# Changing a nanobody at its interface with a Pseudomonadota protein

A histidine on one of the target's helices sits where the nanobody's CDR1 and CDR3 loops meet. The target, from Pseudomonadota, is annotated as signal recognition particle 4.5S RNA, although the chain studied here is a protein. Every structure and outcome below comes from computation, with nothing measured in an assay.

Target: MQYVDGFLAAVPTDKKQEYIEHASMAAEVFRDYGAIRLVENWGDDVPDGEVTSMPMAVQCKPGETVVMSWIIWPSKEARDAGIEAR

Starting nanobody: QVQLVESGGGLVQPGGSLRLSCAASGFTIDIFTIGWFRQDPGKEREFVAALNTLSDTTAYADSVKGRFTISRDNAKNTLYLQMNNPKPEDTAVYYCARGLTFHNPESPGWYDYWGQGTQVTVSS

Computed backbone of the complex, before any changes:
């Protein structure tokens, strides 16, 4: 069964290209660690929420964009081995 | 070739101050999390502080909050750790490291490159 690490972050909207550069480099490293792939989603039309939301979870400020990402691993054992082998 | 080189370690008296530097080469620090960790012999690395360089957001371990400050100089591609009011418990080898994510800066498993370390000794 595949294993997933999920991430949320608030990224300055005017630094999208810098984030893409970072994510491209990070994806190469995670593949070397044994990951199947990294998925990056730049937020668009994200609900603000009332009780909770993705923007609230990351304390997203004006001028920031929510990014949702995940790493797909072949198994939990492969993920733990890859990260510990660093 | 990615490198991180720590400097500025040494002997300091309690209540004094010391500034550590982390010079990066082979990449620019302005698109990564850069963290400081410390380690006693035979123990696991302990998180000290991290800077998210995209948002300028900082994180500090509870044991150093209010005493240590992380900062950077992009022109020199260098990260700093200002250690004010150090205590004997702060004695350790200090490492800087390049982070692969902008969350969970406290976990060393999310960092891919590490410096060689610099010794800080706080006299008792």
């Amino acid at each position: 069964m595949q294993y997933v690490d999920g991430f949320l972050a608030a990224v300055p909207t005017d630094k999208k290209q810098e984030y893409i550069e970072h994510a491209s480099m990070a994806a190469e490293v995670f593949r070397d660690y044994g990951a199947i792939r990294l998925v990056e989603n730049w937020g668009d039309d994200v609900p603000d929420g009332e009780v909770t939301s993705m923007p609230m979870a990351v304390q997203c400020k004006p001028g920031e964009t929510v990014v949702m990402s995940w790493i797909i691993w072949p198994s939990k054992e492969a993920r733990d081995a890859g990260i510990e082998a660093r | 070739q990615v490198q991180l080189v720590e400097s500025g370690g040494g002997l300091v008296q309690p209540g004094g101050s010391l500034r550590l530097s982390c010079a990066a080469s082979g990449f620019t620090i302005d698109i990564f999390t850069i963290g400081w960790f410390r380690q006693d012999p035979g123990k696991e690395r302990e998180f000290v502080a991290a800077l998210n360089t995209l948002s300028d957001t900082t994180a500090y371990a509870d044991s150093v909050k209010g005493r240590f400050t992380i900062s950077r100089d992009n022109a020199k591609n260098t990260l700093y750790l200002q250690m004010n009011n150090p205590k004997p418990e702060d004695t350790a080898v200090y490492y800087c490291a390049r982070g692969l994510t902008f969350h969970n800066p406290e976990s060393p498993g999310w960092y891919d490159y590490w410096g060689q370390g610099t010794q800080v000794t706080v006299s008792s």

Numbering is sequential along each chain rather than by an antibody scheme. The histidine is target H22, touched by binder I31, F32, L100 and F102. Binder L54 and S55 lie near target Y19 and P12, while CDR3 reaches target F7 and F30. Each trial changes the parent sequence, meaning the best design so far.

## Trial 1: T101V

With T101V in CDR3, predicted binding is unchanged. Valine replaces threonine's hydroxyl with a methyl, keeps the contact with target F7 and also reaches F30. The extra nonpolar contact brings no evident benefit, and T101 stays.

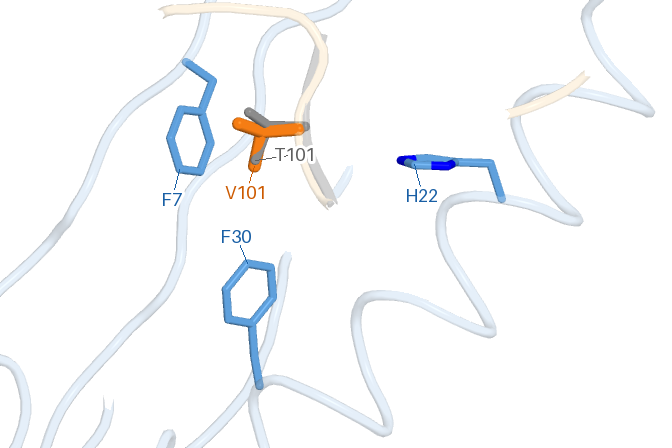
T101V beside target F7, H22 and F30, with the old side chain gray, the new one orange and target residues blue. The close-ups each come from a single predicted structure, whose polar contacts are dashed; a bond that most other predictions lack is treated as absent in the text.

## Trial 2: G109N

The calculation is indifferent to G109N in CDR3. Glycine only grazes target I83, whereas asparagine rests against it and makes a backbone hydrogen bond to target R86. There appears to be room for a side chain, but the change is not kept.

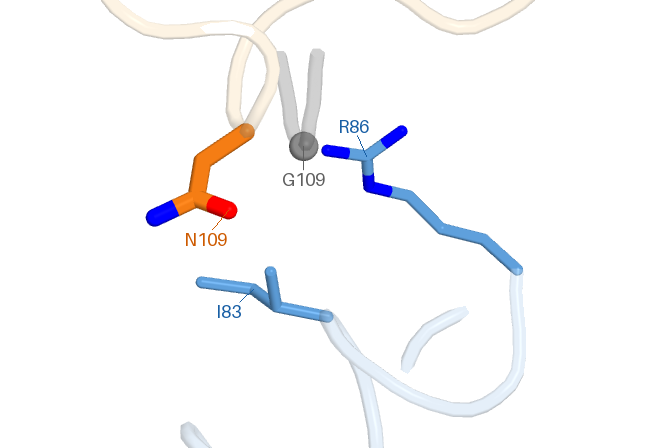
G109N with target I83 and R86.

## Trial 3: P108G

P108G also leaves predicted binding about where it was. Neither residue touches the target steadily, and the ring of proline seems unnecessary for this part of CDR3. The parent sequence stands.

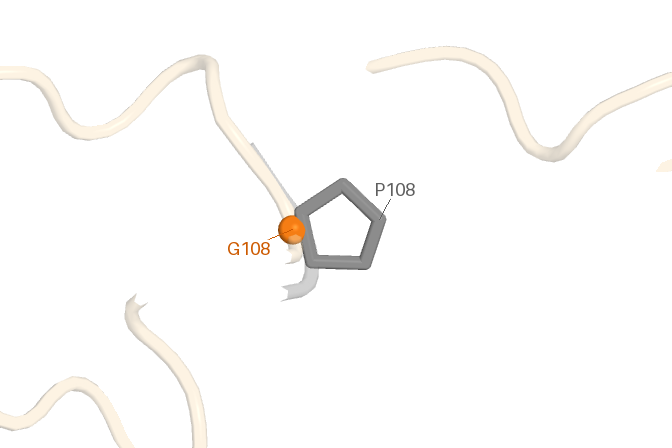
P108G, with no target residue near enough to draw.

## Trial 4: L54K

L54K, in CDR2, is predicted to bind worse. Leucine lies against target K15 and Y19; lysine instead meets P12 and forms a salt bridge with E64. The pose shifts, giving binder T28 and D30 new polar contacts but costing binder I31 its hold on target E21 and H22. That loss may outweigh the new bonds, and L54 remains.

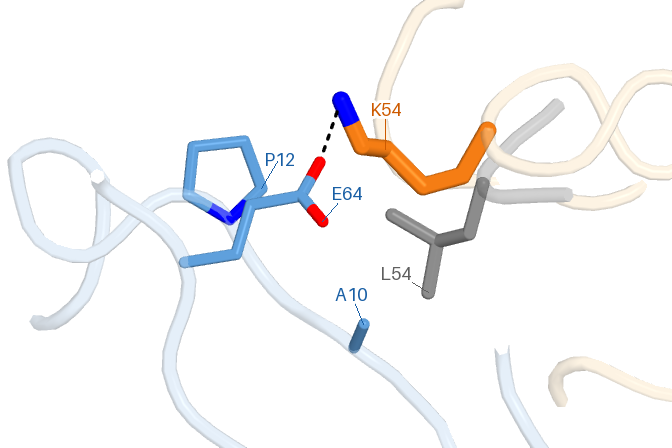
L54K with target A10, P12 and E64, the old binder superimposed on the new pose.

## Trial 5: T57R

T57R, also in CDR2, is favored by the calculation. Threonine has no stable contact, while the long arginine forms a salt bridge with target E64 and a hydrogen bond to the backbone of Q59. These apparently outweigh the like charge of target K61 nearby. Unlike K54, R57 reaches E64 without giving up an existing contact, and it joins the parent sequence.

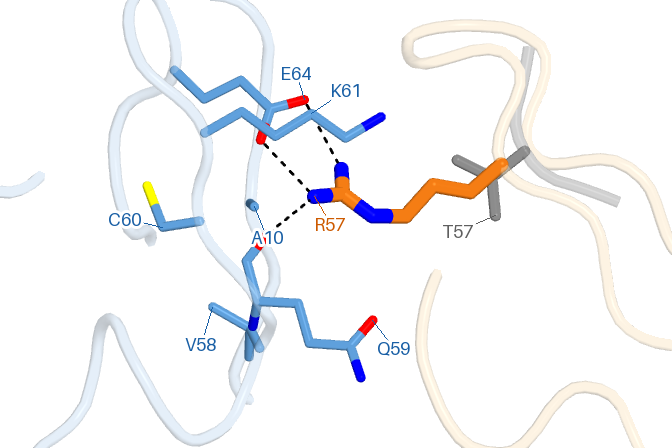
T57R near target Q59, K61 and E64.

## Trial 6: F102P

Predicted binding is reduced by F102P in CDR3. Phenylalanine sits against the rings of target Y19 and H22, whereas proline only brushes A9 and H22. Lost aromatic packing is the likely cost, so F102 is retained.

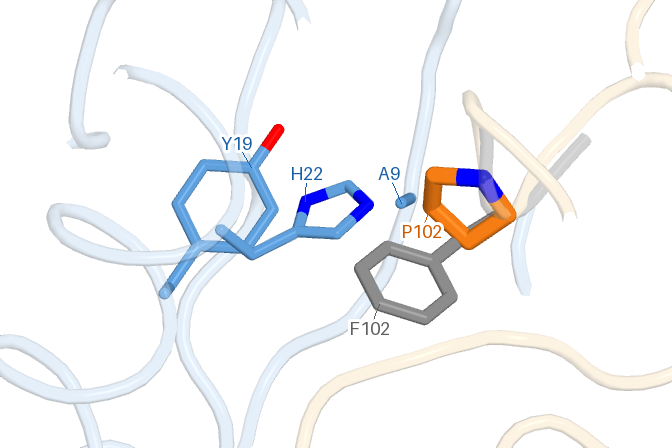
F102P with target A9, Y19 and H22.

## Trial 7: L54V/F102Q/H103I

L54V/F102Q/H103I is strongly disfavored by the calculation. V54 adds contacts with target K15 and E18, and I103 touches L8 as well as F7. However, Q102 keeps only target Y19, and binder L100 loses its backbone hydrogen bond to H22. A weaker grip on the histidine would fit trial 6, but no single change can be blamed, and none is kept.

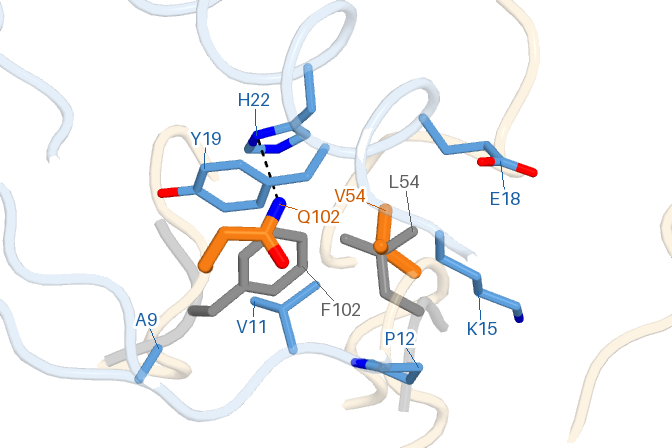
L54V and F102Q near target K15, E18, Y19 and H22.

## Trial 8: H103S

H103S in CDR3 is predicted to bind better. Serine preserves histidine's contact with target F7 and adds a hydrogen bond to the backbone of L8. A short hydroxyl side chain probably suits the close approach to this strand. S103 is carried forward.

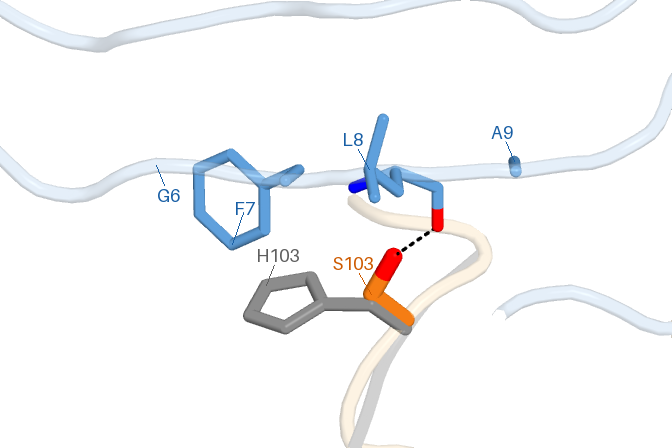
H103S beside target F7, L8 and A9.

## Trial 9: T53G/P108R/G109R

With T53G/P108R/G109R, predicted binding is improved. Position 53 in CDR2 has no steady contact before or after, and R108 only skims target R86. R109 rests on target I83 and makes a backbone hydrogen bond to R86, despite the positive R79 nearby. Binder F32 gains contact with target H22, while W110 loses I71 and I83.

N109 made similar contacts without benefit, so the source of the gain is unclear. All three changes enter the parent sequence.

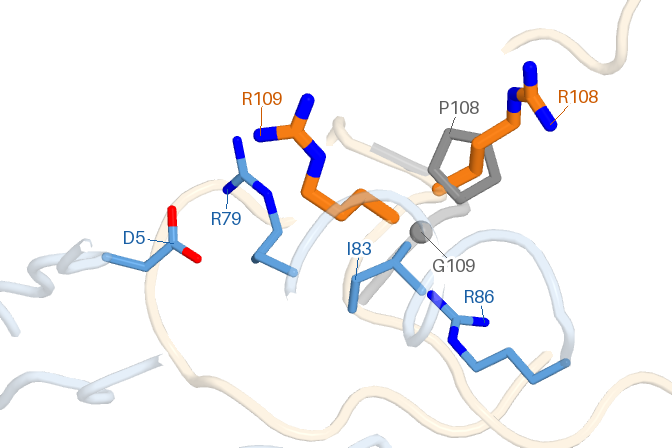
G109R and P108R near target R79, I83 and R86.

## Trial 10: L54I

L54I makes no appreciable difference to predicted binding. Like leucine in the current parent sequence, isoleucine contacts target K15, E18 and Y19 and makes a backbone hydrogen bond to K15. Binder R109 loses contact with target I83. Either aliphatic shape seems to fit, and L54 stays.

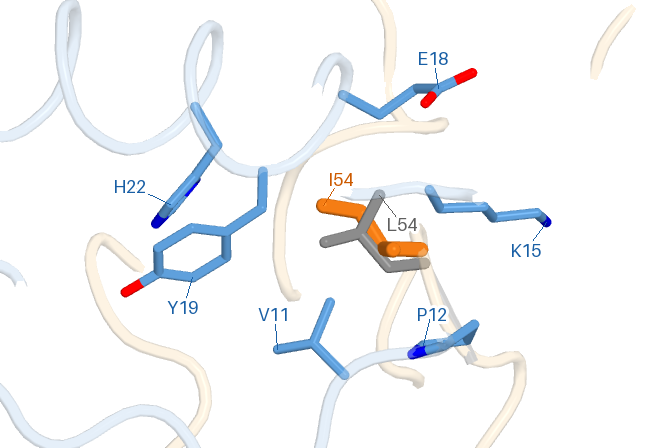
L54I against target K15, E18 and Y19.

## Trial 11: L100R

L100R in CDR3 is computed to be highly unfavorable. Leucine nestles among target A26, V29 and F30. Arginine gains a hydrogen bond to Y19 and a salt bridge with E40, but loses V29. Binder positions 31 and 100 both lose their backbone hydrogen bonds to target H22, although T101 gains one. The new polar bonds probably cannot repay placing a charge in a hydrophobic patch, and the change is dropped.

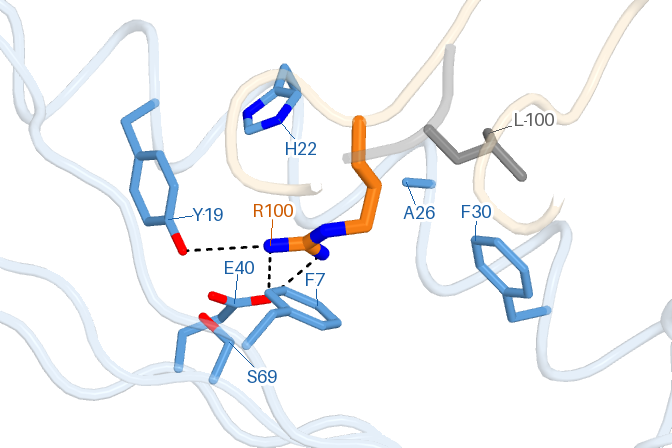
L100R among target Y19, H22, A26, F30 and E40.

## Trial 12: L100R/R109L/Y111F

L100R/R109L/Y111F is predicted to bind far worse. L109 keeps the contact with target I83, and both it and F111 preserve backbone hydrogen bonds to R86. R100 again reaches target Y19 and E40, now losing both V29 and F30. Since L100R alone is so costly, it is the likeliest cause. The parent sequence is retained.

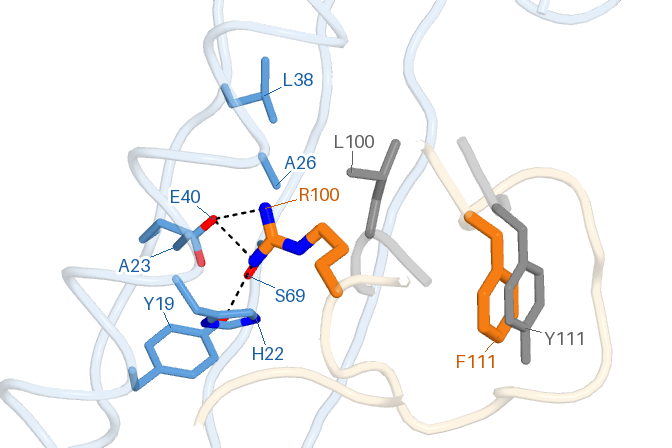
L100R and Y111F, with target residues including Y19, A26 and E40.

## Trial 13: R57N/R109T/Y111K

Predicted binding is sharply reduced by R57N/R109T/Y111K, which is discarded. The changes remove the arginine paired with target E64, shorten the side chain on I83 and put a positive charge at a position near R86. Any of these could matter, but the variant cannot be placed reliably, so its contacts are unknown.

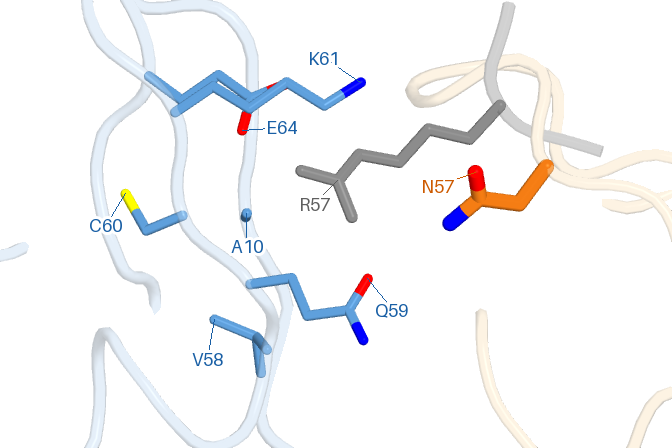
R57N with target V58, Q59, K61 and E64.

## Trial 14: F32Y

The calculation disfavors F32Y in CDR1. Both rings contact target H22 and M25, yet binder L100 loses A26, V29 and its backbone hydrogen bond to H22, while T101 gains bonds to that histidine. The added hydroxyl may unsettle the neighboring CDR3. F32 is kept.

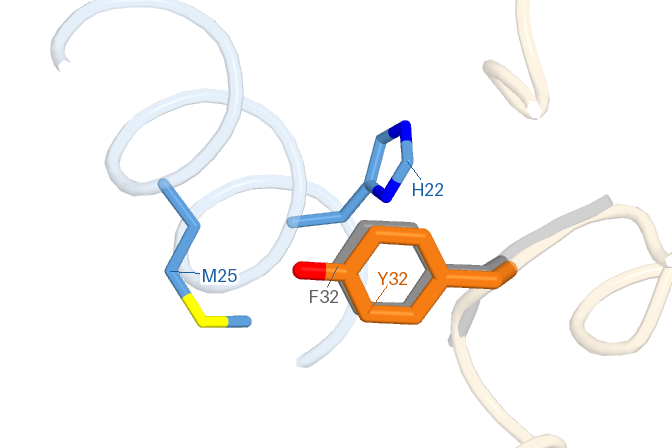
F32Y against target H22 and M25.

## Trial 15: R98Y

R98Y, at the base of CDR3, is predicted to bind much worse. Arginine only grazes target M25 and V29, tyrosine makes no steady contact, and binder D112 gains a salt bridge with target R86. These contacts do not explain the loss. R98, which stays, may help shape the loop.

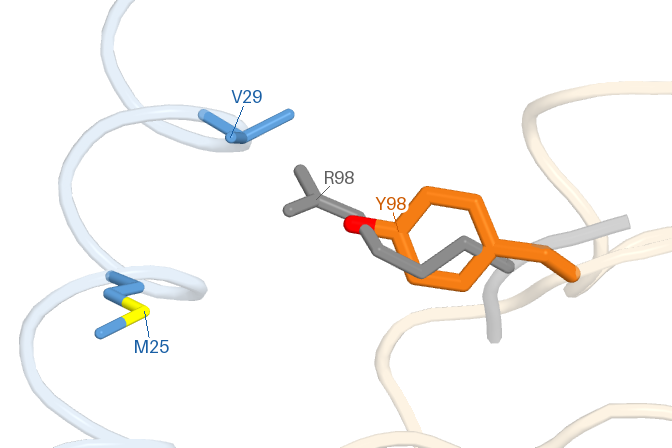
R98Y near target M25 and V29.

## Trial 16: F32S/Y111E/D112W

F32S/Y111E/D112W is computed to be very unfavorable. It removes the ring lying on target H22 and M25, swaps another ring for an acid near R86, and adds bulk where D112 skims target V29, Y33 and R86. No dependable pose emerges to separate these effects, and the parent sequence stands.

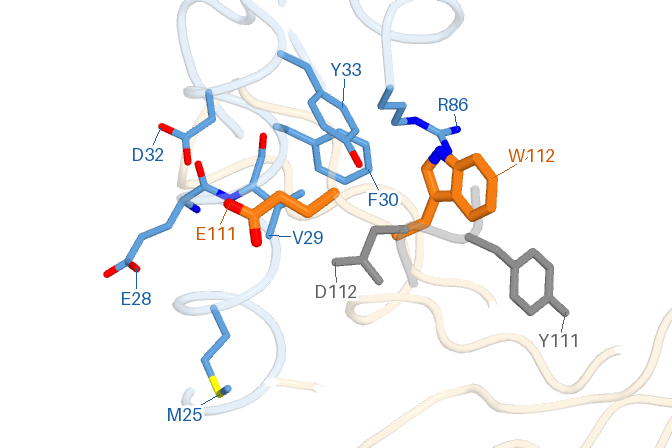
D112W and Y111E, overlaid on the earlier design's pose, near target V29, Y33 and R86.

## Trial 17: I31A/F32A/L100Q

For I31A/F32A/L100Q, predicted binding is greatly reduced. A31 gives up target E18 and E21 and scarcely reaches H22, A32 has no stable contact, and Q100 keeps only F30. Binder F102 picks up target F7, A26 and F30, but S103 loses its bond to L8. Stripping so much nonpolar surface from the helix is a plausible cause, and the changes are not kept.

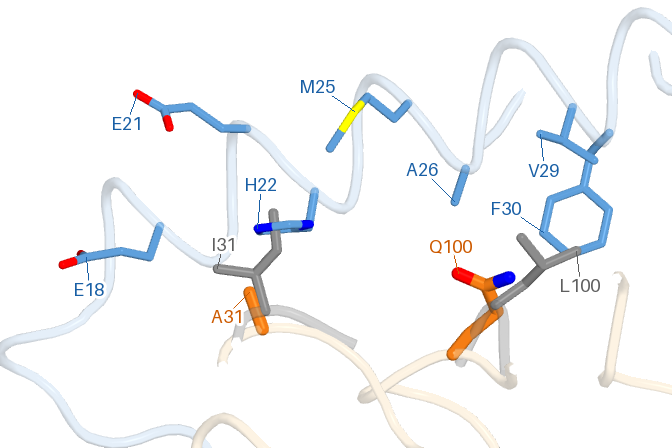
L100Q and I31A with target E18, E21, H22, A26, V29 and F30.

## The resulting design

The best design comes from trial 9 and carries T53G/T57R/H103S/P108R/G109R. It is predicted to bind far better than the starting nanobody, with a confidently modelled interface.

Final nanobody: QVQLVESGGGLVQPGGSLRLSCAASGFTIDIFTIGWFRQDPGKEREFVAALNGLSDRTAYADSVKGRFTISRDNAKNTLYLQMNNPKPEDTAVYYCARGLTFSNPESRRWYDYWGQGTQVTVSS

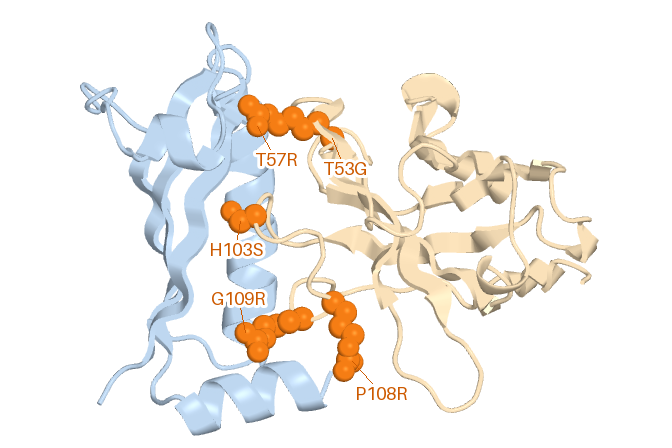
The final complex, with the target pale blue, the binder pale orange and changed side chains as orange spheres.

## What this target wants from a binder

The predictions favor a nonpolar core around target H22. Binder F32 and F102 supply aromatic rings, while leucine at 100 covers target A26, V29 and F30. Binder I31 and L100 make backbone hydrogen bonds to the histidine, and W110 lies on target F7 and F30. At binder position 54, leucine or isoleucine suits target Y19.

Around that core, the calculation favors arginine at 57, reaching target E64, and serine at 103, bonding to the L8 backbone. G53, R108 and R109 are favored as a group, with their separate contributions unknown.

The predictions argue against a positive charge at 54 or 100, even when it creates a salt bridge, and against tyrosine at 32 or proline at 102. They also favor keeping R98, although it makes little direct contact with the target.